# Designing a minibinder for a bacterial effector-binding protein

The target is a bacterial protein containing a transcription activator effector-binding domain.

Target sequence: MEIKKCVKESFSVIGKEGSTKDGAGFIQKLWEDANSHFHEVAHLAKKDENGNIGGIWGAMSDFSRSFKPWENHFTEGLYLAGVEVADEAEAPAGWVKWTLPGYEYLYVKCTEEDVFVKVLKYMEEQGIELAGAVHDFNCPQENGQGYMFFPICKL

Starting binder, 68 residues: MSRSKDASNRVVVILLLYWLYAMARDPGNERSKEEIVEEALENYDRWLPGSSPEERERFRRLVEEVVQ

The two are predicted to dock like this:
């Protein structure tokens, strides 16, 4: 397991929004909805230099959409299941757009569930606190390989 | 877009372990470590009902590691 660092400027995601108040299974249902209706926003998806979708994001925020970590011990907040878009892109009916602040991140490849426990222990040892909500990322170029992004410094 | 069911389930596990990490370190927590472990397993079963016994056992070991 390797913990990496990067800087990401502010970026936008268009997706299906839900909340922890929607009940068990809501994240899975959001992705089912987004996957089955992707044709409605596919033309807005940001592409890399090879024409591949650049980023599939599960973004998170507190209820006020201030991009703070989920509250009440990570049990209360919002989730957006979506695709990275240009900042000027407009979400069609039935979709929601978030524009995330720029951050410095720690990020890790999600090969096993224990990698985030290792990241949390690393952050504790280094005296690093979250500067915002964590996000999940799915890399199309790596056959959907998951990553977790931990904001550590707001730009 | 083709986000897999396994990827979505992994995020749910990650969030349950975040909850556990925060609860276990909350100075206001009145629950024992055993009670926290039991609640974590109950939440796992509710949120991931299709999981195998092997996946559940792996989660239990992670839970015990986090609460130490």
């Amino acid at each position: 397991m390797e913990i990496k660092k990067c800087v990401k400027e502010s970026f936008s995601v268009i997706g299906k929004e839900g909340s922890t108040k929607d009940g068990a299974g809501f994240i899975q249902k959001l992705w089912e909805d987004a996957n089955s209706h992707f044709h409605e926003v596919a033309h807005l998806a940001k592409k890399d230099e090879n024409g591949n979708i650049g980023g599939i994001w599960g973004a998170m925020s507190d209820f006020s959409r201030s991009f703070k970590p989920w509250e009440n011990h990570f049990t209360e907040g919002l989730y957006l299941a979506g695709v990275e878009v240009a900042d000027e892109a407009e979400a069609p009916a039935g979709w929601v757009k978030w524009t995330l602040p720029g951050y410095e991140y720690l990020y890790v490849k999600c090969t096993e569930e224990d990698v985030f426990v290792k990241v949390l222990k690393y952050m504790e040892e280094q005296g690093i606190e979250l500067a915002g909500a964590v996000h999940d990322f799915n890399c199309p170029q790596e056959n959907g390989q998951g990553y977790m992004f931990f904001p550590i410094c707001k730009l | 877009m083709s986000r897999s069911k396994d990827a979505s389930n992994r995020v749910v596990v990650i969030l349950l372990l975040y909850w556990l990490y925060a609860m276990a370190r909350d100075p206001g927590n009145e629950r024992s470590k055993e009670e926290i472990v039991e609640e974590a397993l109950e939440n796992y079963d509710r949120w991931l009902p299709g999981s195998s016994p092997e996946e559940r056992e792996r989660f239990r070991r992670l839970v015990e590691e986090v609460v130490q």

The site spans the target's helices, strands and loops. It offers aromatic side chains such as Trp31, Phe38, Phe74 and Phe116, alongside polar and acidic ones such as Gln28, His73, Glu113 and Asp136. The binder meets it with an N-terminal loop and three helices, chiefly the first.

All structures and binding outcomes here are computed estimates, not measurements. Each mutant is compared with the parent, the best design up to that point.

## Val13Leu

What does a longer hydrophobic side chain do in the binder's first helix?

Result: Predicted binding is essentially unchanged. Leucine rests against target Glu113 as valine does, so the extra carbon finds no new partner. The parent keeps Val13.

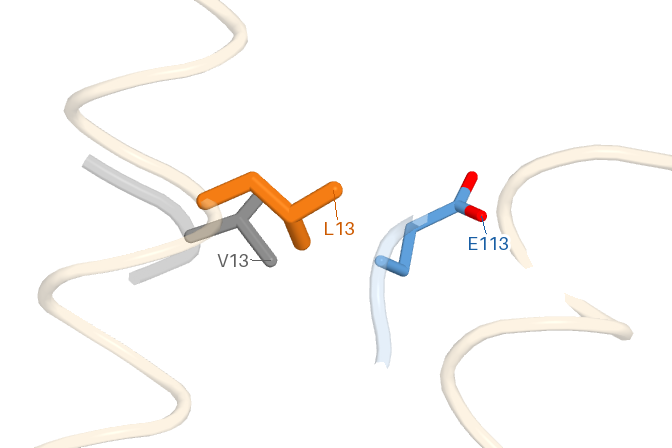
Val13Leu beside target Glu113, with the old side chain gray, the new one orange and target residues blue. Throughout, dashed lines are the polar contacts of just the one model drawn; the text goes by what most predictions agree on, which may be fewer bonds.

## Arg25Phe

How does a ring compare with a positive charge at the end of that helix?

Result: There is no clear predicted gain or loss. Arginine only grazes target Glu124, while phenylalanine lies against it, but an acidic residue probably offers a ring little. Arg25 stays.

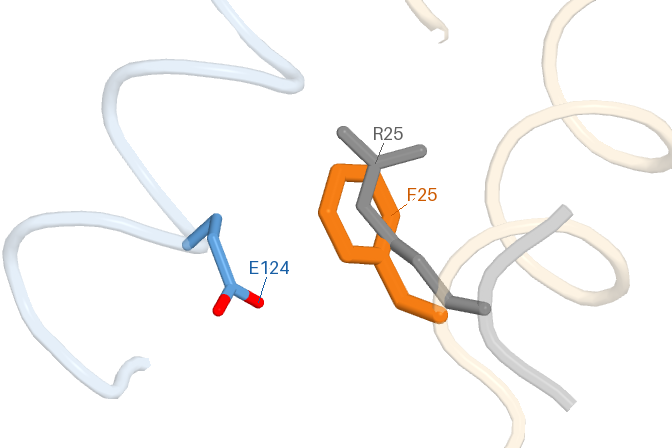
Arg25Phe beside target Glu124.

## Arg3Thr

What happens when arginine in the binder's N-terminal loop becomes threonine?

Result: The prediction holds level. Arginine touches target Trp31 and Asn138, makes a backbone hydrogen bond to Asn35 and forms a salt bridge with Asp136; threonine has no lasting contact. Binder Arg10 now pairs with target Asp136, which may compensate. The edit is not kept.

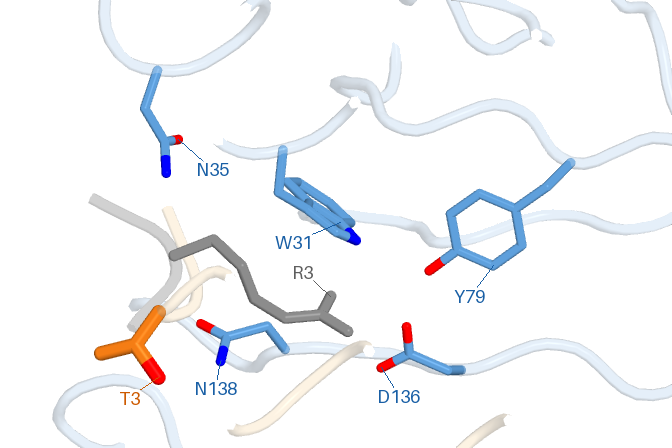
Arg3Thr with target Trp31, Asn35, Tyr79, Asp136 and Asn138.

## Ser2Leu

How does a hydrophobic side chain fare one position earlier?

Result: This mutant brings a predicted gain and becomes the parent. Serine hardly reaches target Asn35. Leucine settles among target Trp31, Ala34, Phe38, Ile56 and Val83, and its backbone hydrogen-bonds to Asn35. It displaces binder Met1 from much of this hydrophobic pocket and plausibly fills it better. Binder Arg3 also gains a hydrogen bond to target Tyr79.

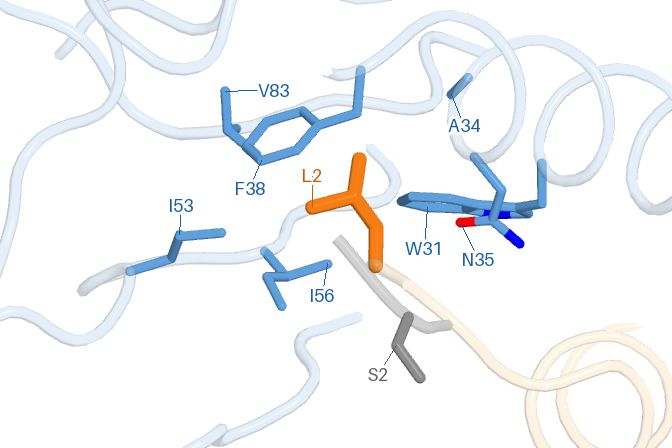
Ser2Leu with target Trp31, Ala34, Asn35, Phe38, Ile56 and Val83.

## Arg3Glu

With Leu2 in place, what does reversing the neighbouring charge do?

Result: A loss is predicted, so Arg3 remains. Glutamate hydrogen-bonds to target Trp31 but gives up arginine's bonds to Tyr79 and Asn138. The salt bridge with target Asp136 turns into two nearby negative charges, which likely repel.

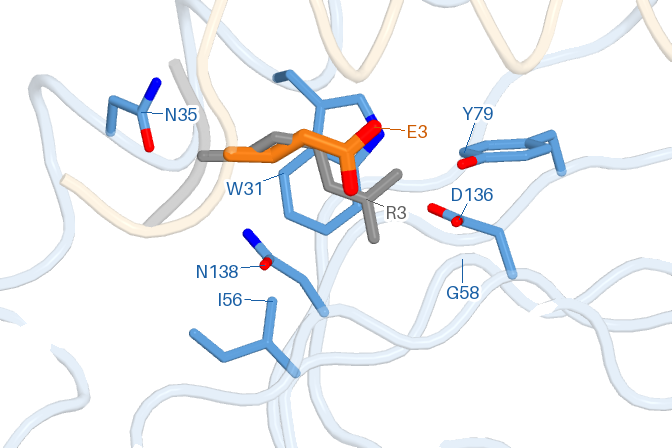
Arg3Glu with target Trp31, Asn35, Tyr79, Asp136 and Asn138.

## Trp19Leu

What follows when leucine replaces tryptophan in the first helix?

Result: The edit gives a predicted loss and is dropped. Tryptophan lies against target His73 and Thr75, whereas leucine reaches only Thr75. Binder Met23 also loses target His73. Leucine may cost contact with this loop while offering no polar group in return.

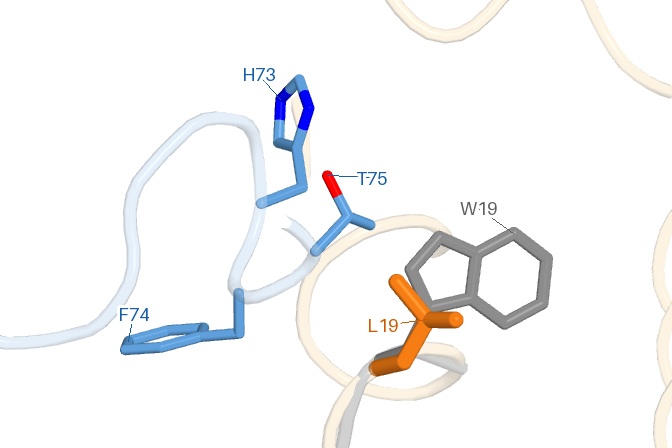
Trp19Leu with target His73, Phe74 and Thr75.

## Leu2Lys

How does a positive charge fare at binder position 2?

Result: The model predicts a loss, and Leu2 stays. Lysine leaves leucine's pocket and just brushes target Asn35, while binder Met1 moves back against target Trp31, Ala34 and Phe38. Burying a charge among these hydrophobic residues is presumably too costly.

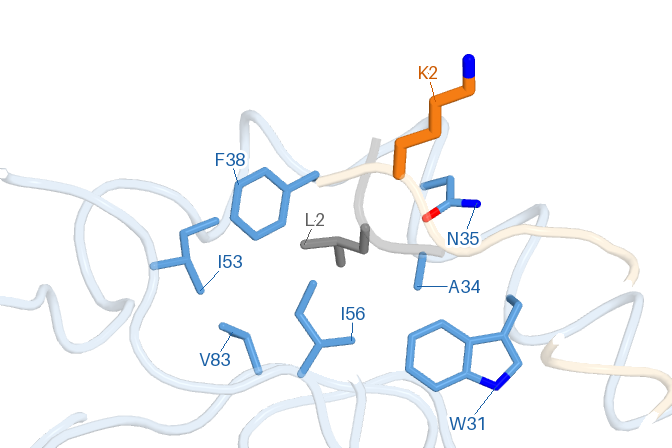
Leu2Lys with target Trp31, Ala34, Asn35, Phe38, Ile56 and Val83.

## Arg58His

What does histidine do in the binder's third helix?

Result: Predicted binding hardly moves. Both side chains only skim target Glu113, suggesting that this position contributes little. The parent is unchanged.

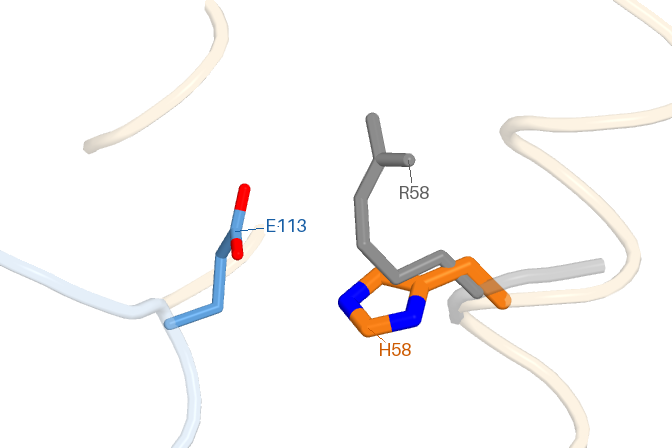
Arg58His beside target Glu113.

## Leu2Phe

How does an aromatic ring compare with leucine at binder position 2?

Result: The outcome is a predicted loss, so leucine is retained. Phenylalanine keeps leucine's partners and also reaches target Val41, Gly82 and Trp95. The added contacts do not explain the loss, though the rigid ring may crowd the pocket.

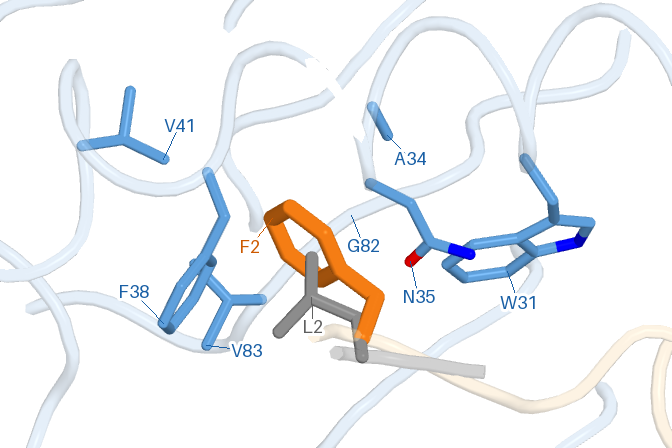
Leu2Phe with target Trp31, Ala34, Phe38, Val41, Gly82 and Val83.

## Trp47Phe

What does a smaller ring do in the binder's second helix?

Result: This edit is a predicted loss and is set aside. Tryptophan covers target Ala24, Gly25 and Phe26. Phenylalanine keeps only Phe26 and the backbone hydrogen bond to target Gln28, so losing touch with the Ala24–Gly25 loop may be the cost.

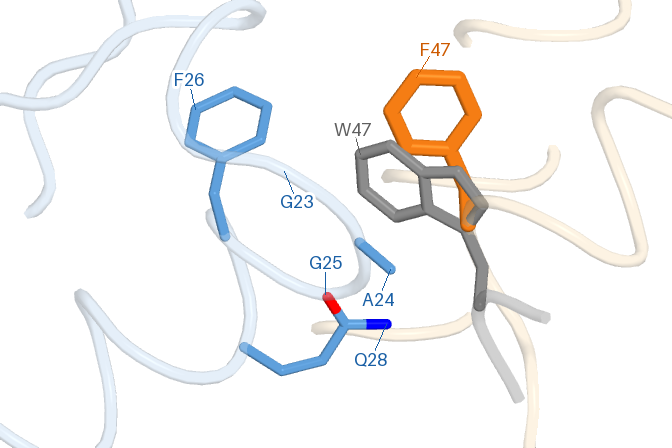
Trp47Phe with target Ala24, Gly25, Phe26 and Gln28.

## Asn9Trp

What happens when a large aromatic replaces asparagine early in the first helix?

Result: A predicted loss leaves the parent in place. Asparagine hydrogen-bonds to target Gln28, but tryptophan leans on Glu113 instead. The binder shifts, and its Arg3 loses its links to target Tyr79 and Asp136. The Gln28 bond may help set the binder's position.

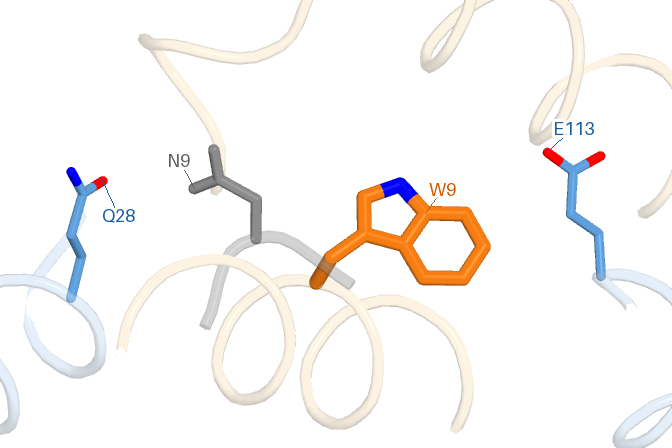
Asn9Trp with target Gln28 and Glu113.

## Asn9Thr

And how does a small polar residue fare there?

Result: The predicted loss is large, and Asn9 stays. Threonine also lacks the bond to target Gln28 and scarcely meets Glu113. The binder moves again, with Arg3 losing hydrogen bonds to target Tyr79 and Asn138. Both replacements point to asparagine's particular reach and bonding geometry as important.

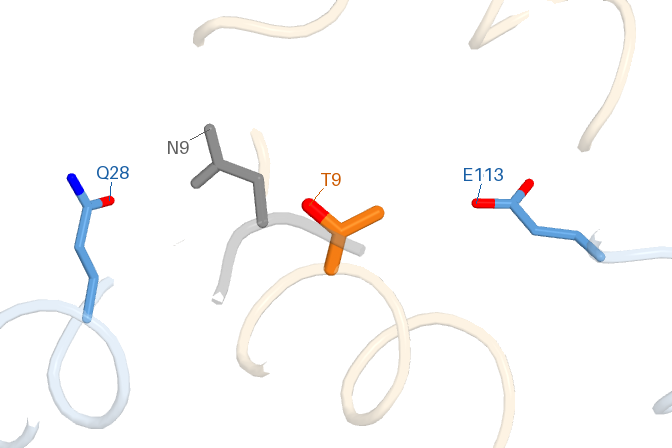
Asn9Thr with target Gln28 and Glu113.

## Ala7Gln

What does a longer, polar side chain do near the start of the first helix?

Result: The mutant is predicted to match the parent and is not adopted. Alanine sits at the fringe of target Asn138, while glutamine hydrogen-bonds to the backbone of target Gly144. That bond may do little more than replace one to water.

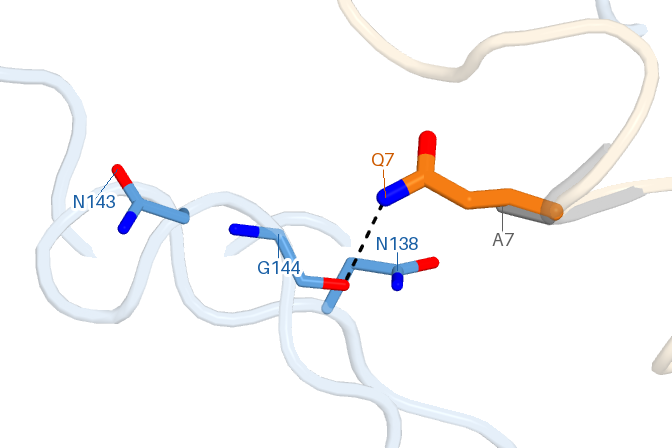
Ala7Gln with target Asn138, Asn143 and Gly144.

## Arg3Ser

How does a small, neutral residue compare with the binder's Arg3?

Result: Serine produces a predicted loss and is discarded. It keeps target Trp31, Asn35 and Asn138 but loses the Tyr79 hydrogen bond and the Asp136 salt bridge. Threonine was tolerated in the earlier parent, where binder Arg10 took over that salt bridge; no such substitute appears here.

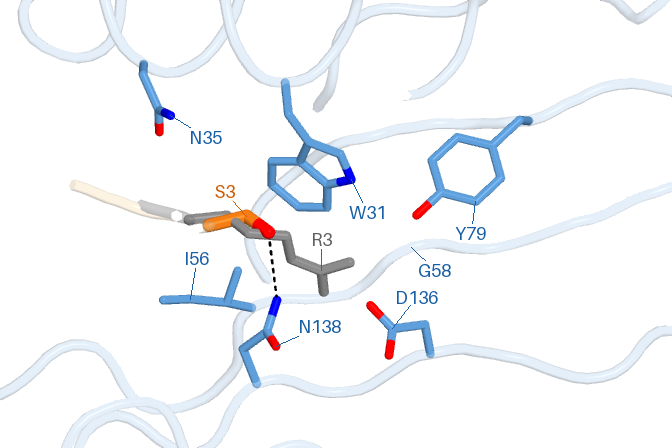
Arg3Ser with target Trp31, Asn35, Tyr79, Asp136 and Asn138.

## Trp19Ser

What does serine do in place of the binder's Trp19?

Result: A large predicted gain makes this the new parent. Tryptophan's packing against target His73 and Thr75 gives way to a hydrogen bond with the His73 backbone. Binder Arg10 bonds to the backbone of target Cys110, and binder Leu15 meets target Phe116, but both also happened with Trp19Leu. Serine's small size and hydroxyl are therefore the likelier advantage, perhaps letting the helix sit closer to the loop.

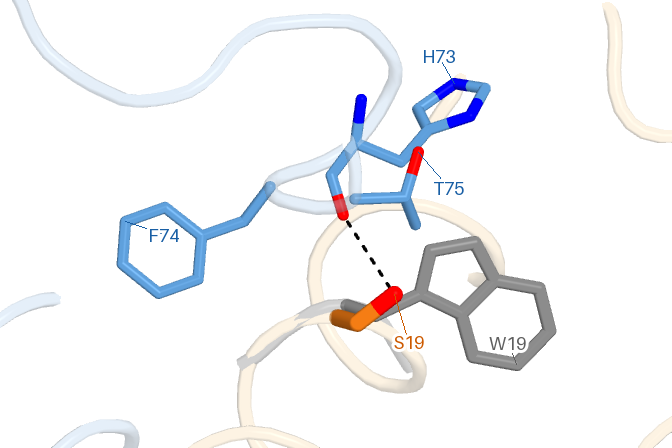
Trp19Ser with target His73, Phe74 and Thr75.

## Tyr18Ala

With Ser19 in place, what does removing the neighbouring ring do?

Result: It yields a predicted gain and is carried forward. Tyrosine touches target Phe74, Phe116 and Leu120, and alanine only Phe116. However, binder Tyr21 now reaches target Leu120, and binder Ala22 reaches target Phe74, although binder Leu15 loses it. Less bulk may let the helix nestle against this hydrophobic surface.

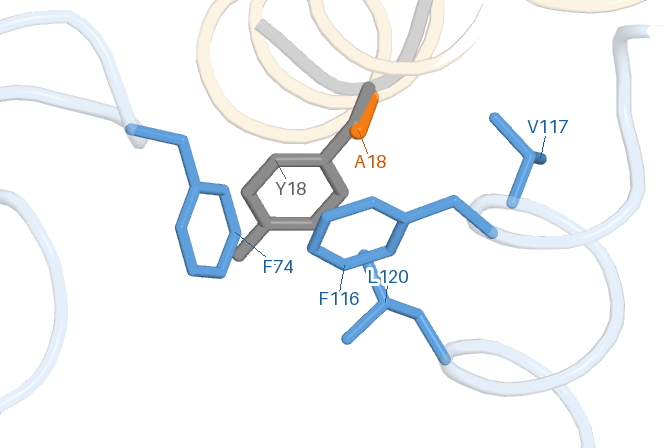
Tyr18Ala with target Phe74, Phe116, Val117 and Leu120.

## Ala22Ser

What does adding a hydroxyl do one helical turn further on?

Result: The predicted effect is neutral, so Ala22 remains. Serine keeps alanine's contacts with target His73 and Phe74 and adds hydrogen bonds to His73. The cost of taking its hydroxyl out of water may cancel that benefit.

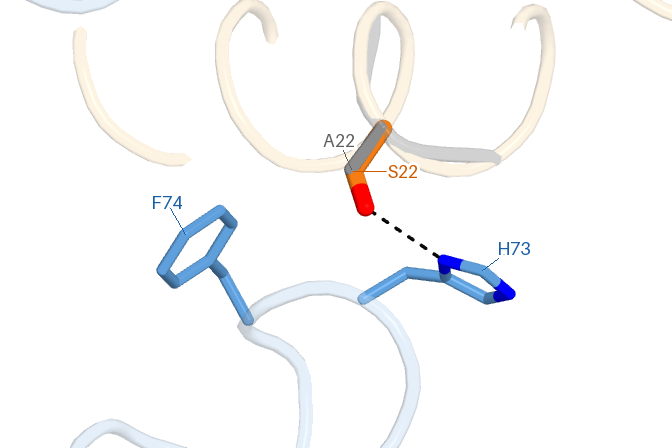
Ala22Ser with target His73 and Phe74.

## Trp47Glu

How does an acidic side chain compare with the binder's Trp47?

Result: Neither a gain nor a loss is predicted, and tryptophan stays. Glutamate gives up target Phe26 and Ile27 but keeps Ala24 and the backbone bond to Gln28, and it hydrogen-bonds to the Gly25 backbone. Unlike phenylalanine in an earlier parent, it still engages this loop, which may be why it is tolerated.

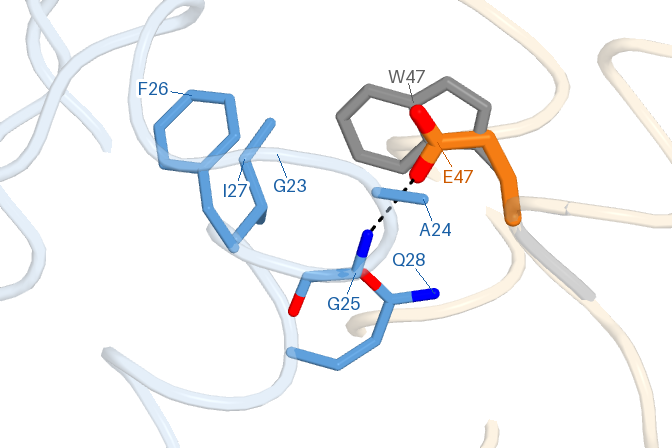
Trp47Glu with target Ala24, Gly25, Phe26, Ile27 and Gln28.

## What this target wants from a binder

The best design is Ser2Leu + Tyr18Ala + Trp19Ser. It has a confidently modelled interface and shows a large predicted gain over the start.

Final binder: MLRSKDASNRVVVILLLASLYAMARDPGNERSKEEIVEEALENYDRWLPGSSPEERERFRRLVEEVVQ

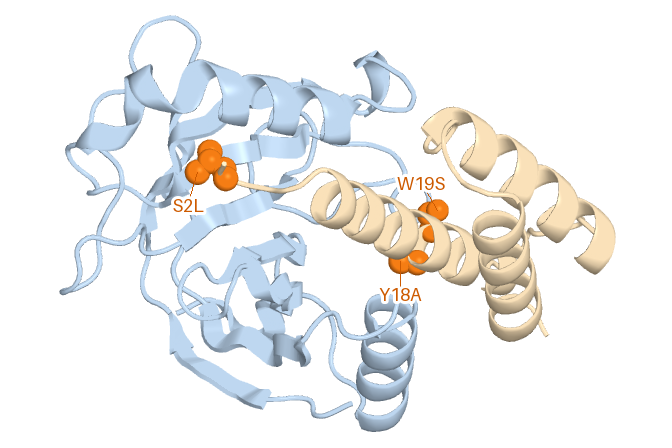
The final complex, with the target pale blue, the binder pale orange and the side chains that differ from the start as orange spheres.

At the binder's N-terminus, the predictions favor leucine at position 2 for the pocket around target Trp31, Phe38 and Ile56. Beside it they favor Arg3 for target Tyr79 and Asp136, and further along, Asn9 for target Gln28.

In the first helix, they favor small residues at positions 18 and 19, with alanine against target Phe116 and serine by the His73–Phe74 loop. In the final model Ser19 rests against target Phe74, so its size may matter more than its earlier hydrogen bond. Binder Ile14, Leu15 and Tyr21 supply hydrophobic packing around them, though they were not varied. Position 47 appears to need contact with target Ala24 and Gly25, from either tryptophan or glutamate.

The predictions argue against lysine or phenylalanine at binder position 2, a negative charge near target Asp136, replacing Asn9, leucine at 19 and phenylalanine at 47. Edits at binder positions 7, 13, 22, 25 and 58 make little predicted difference. Across this site, the models appear to reward a close fit more than added contacts.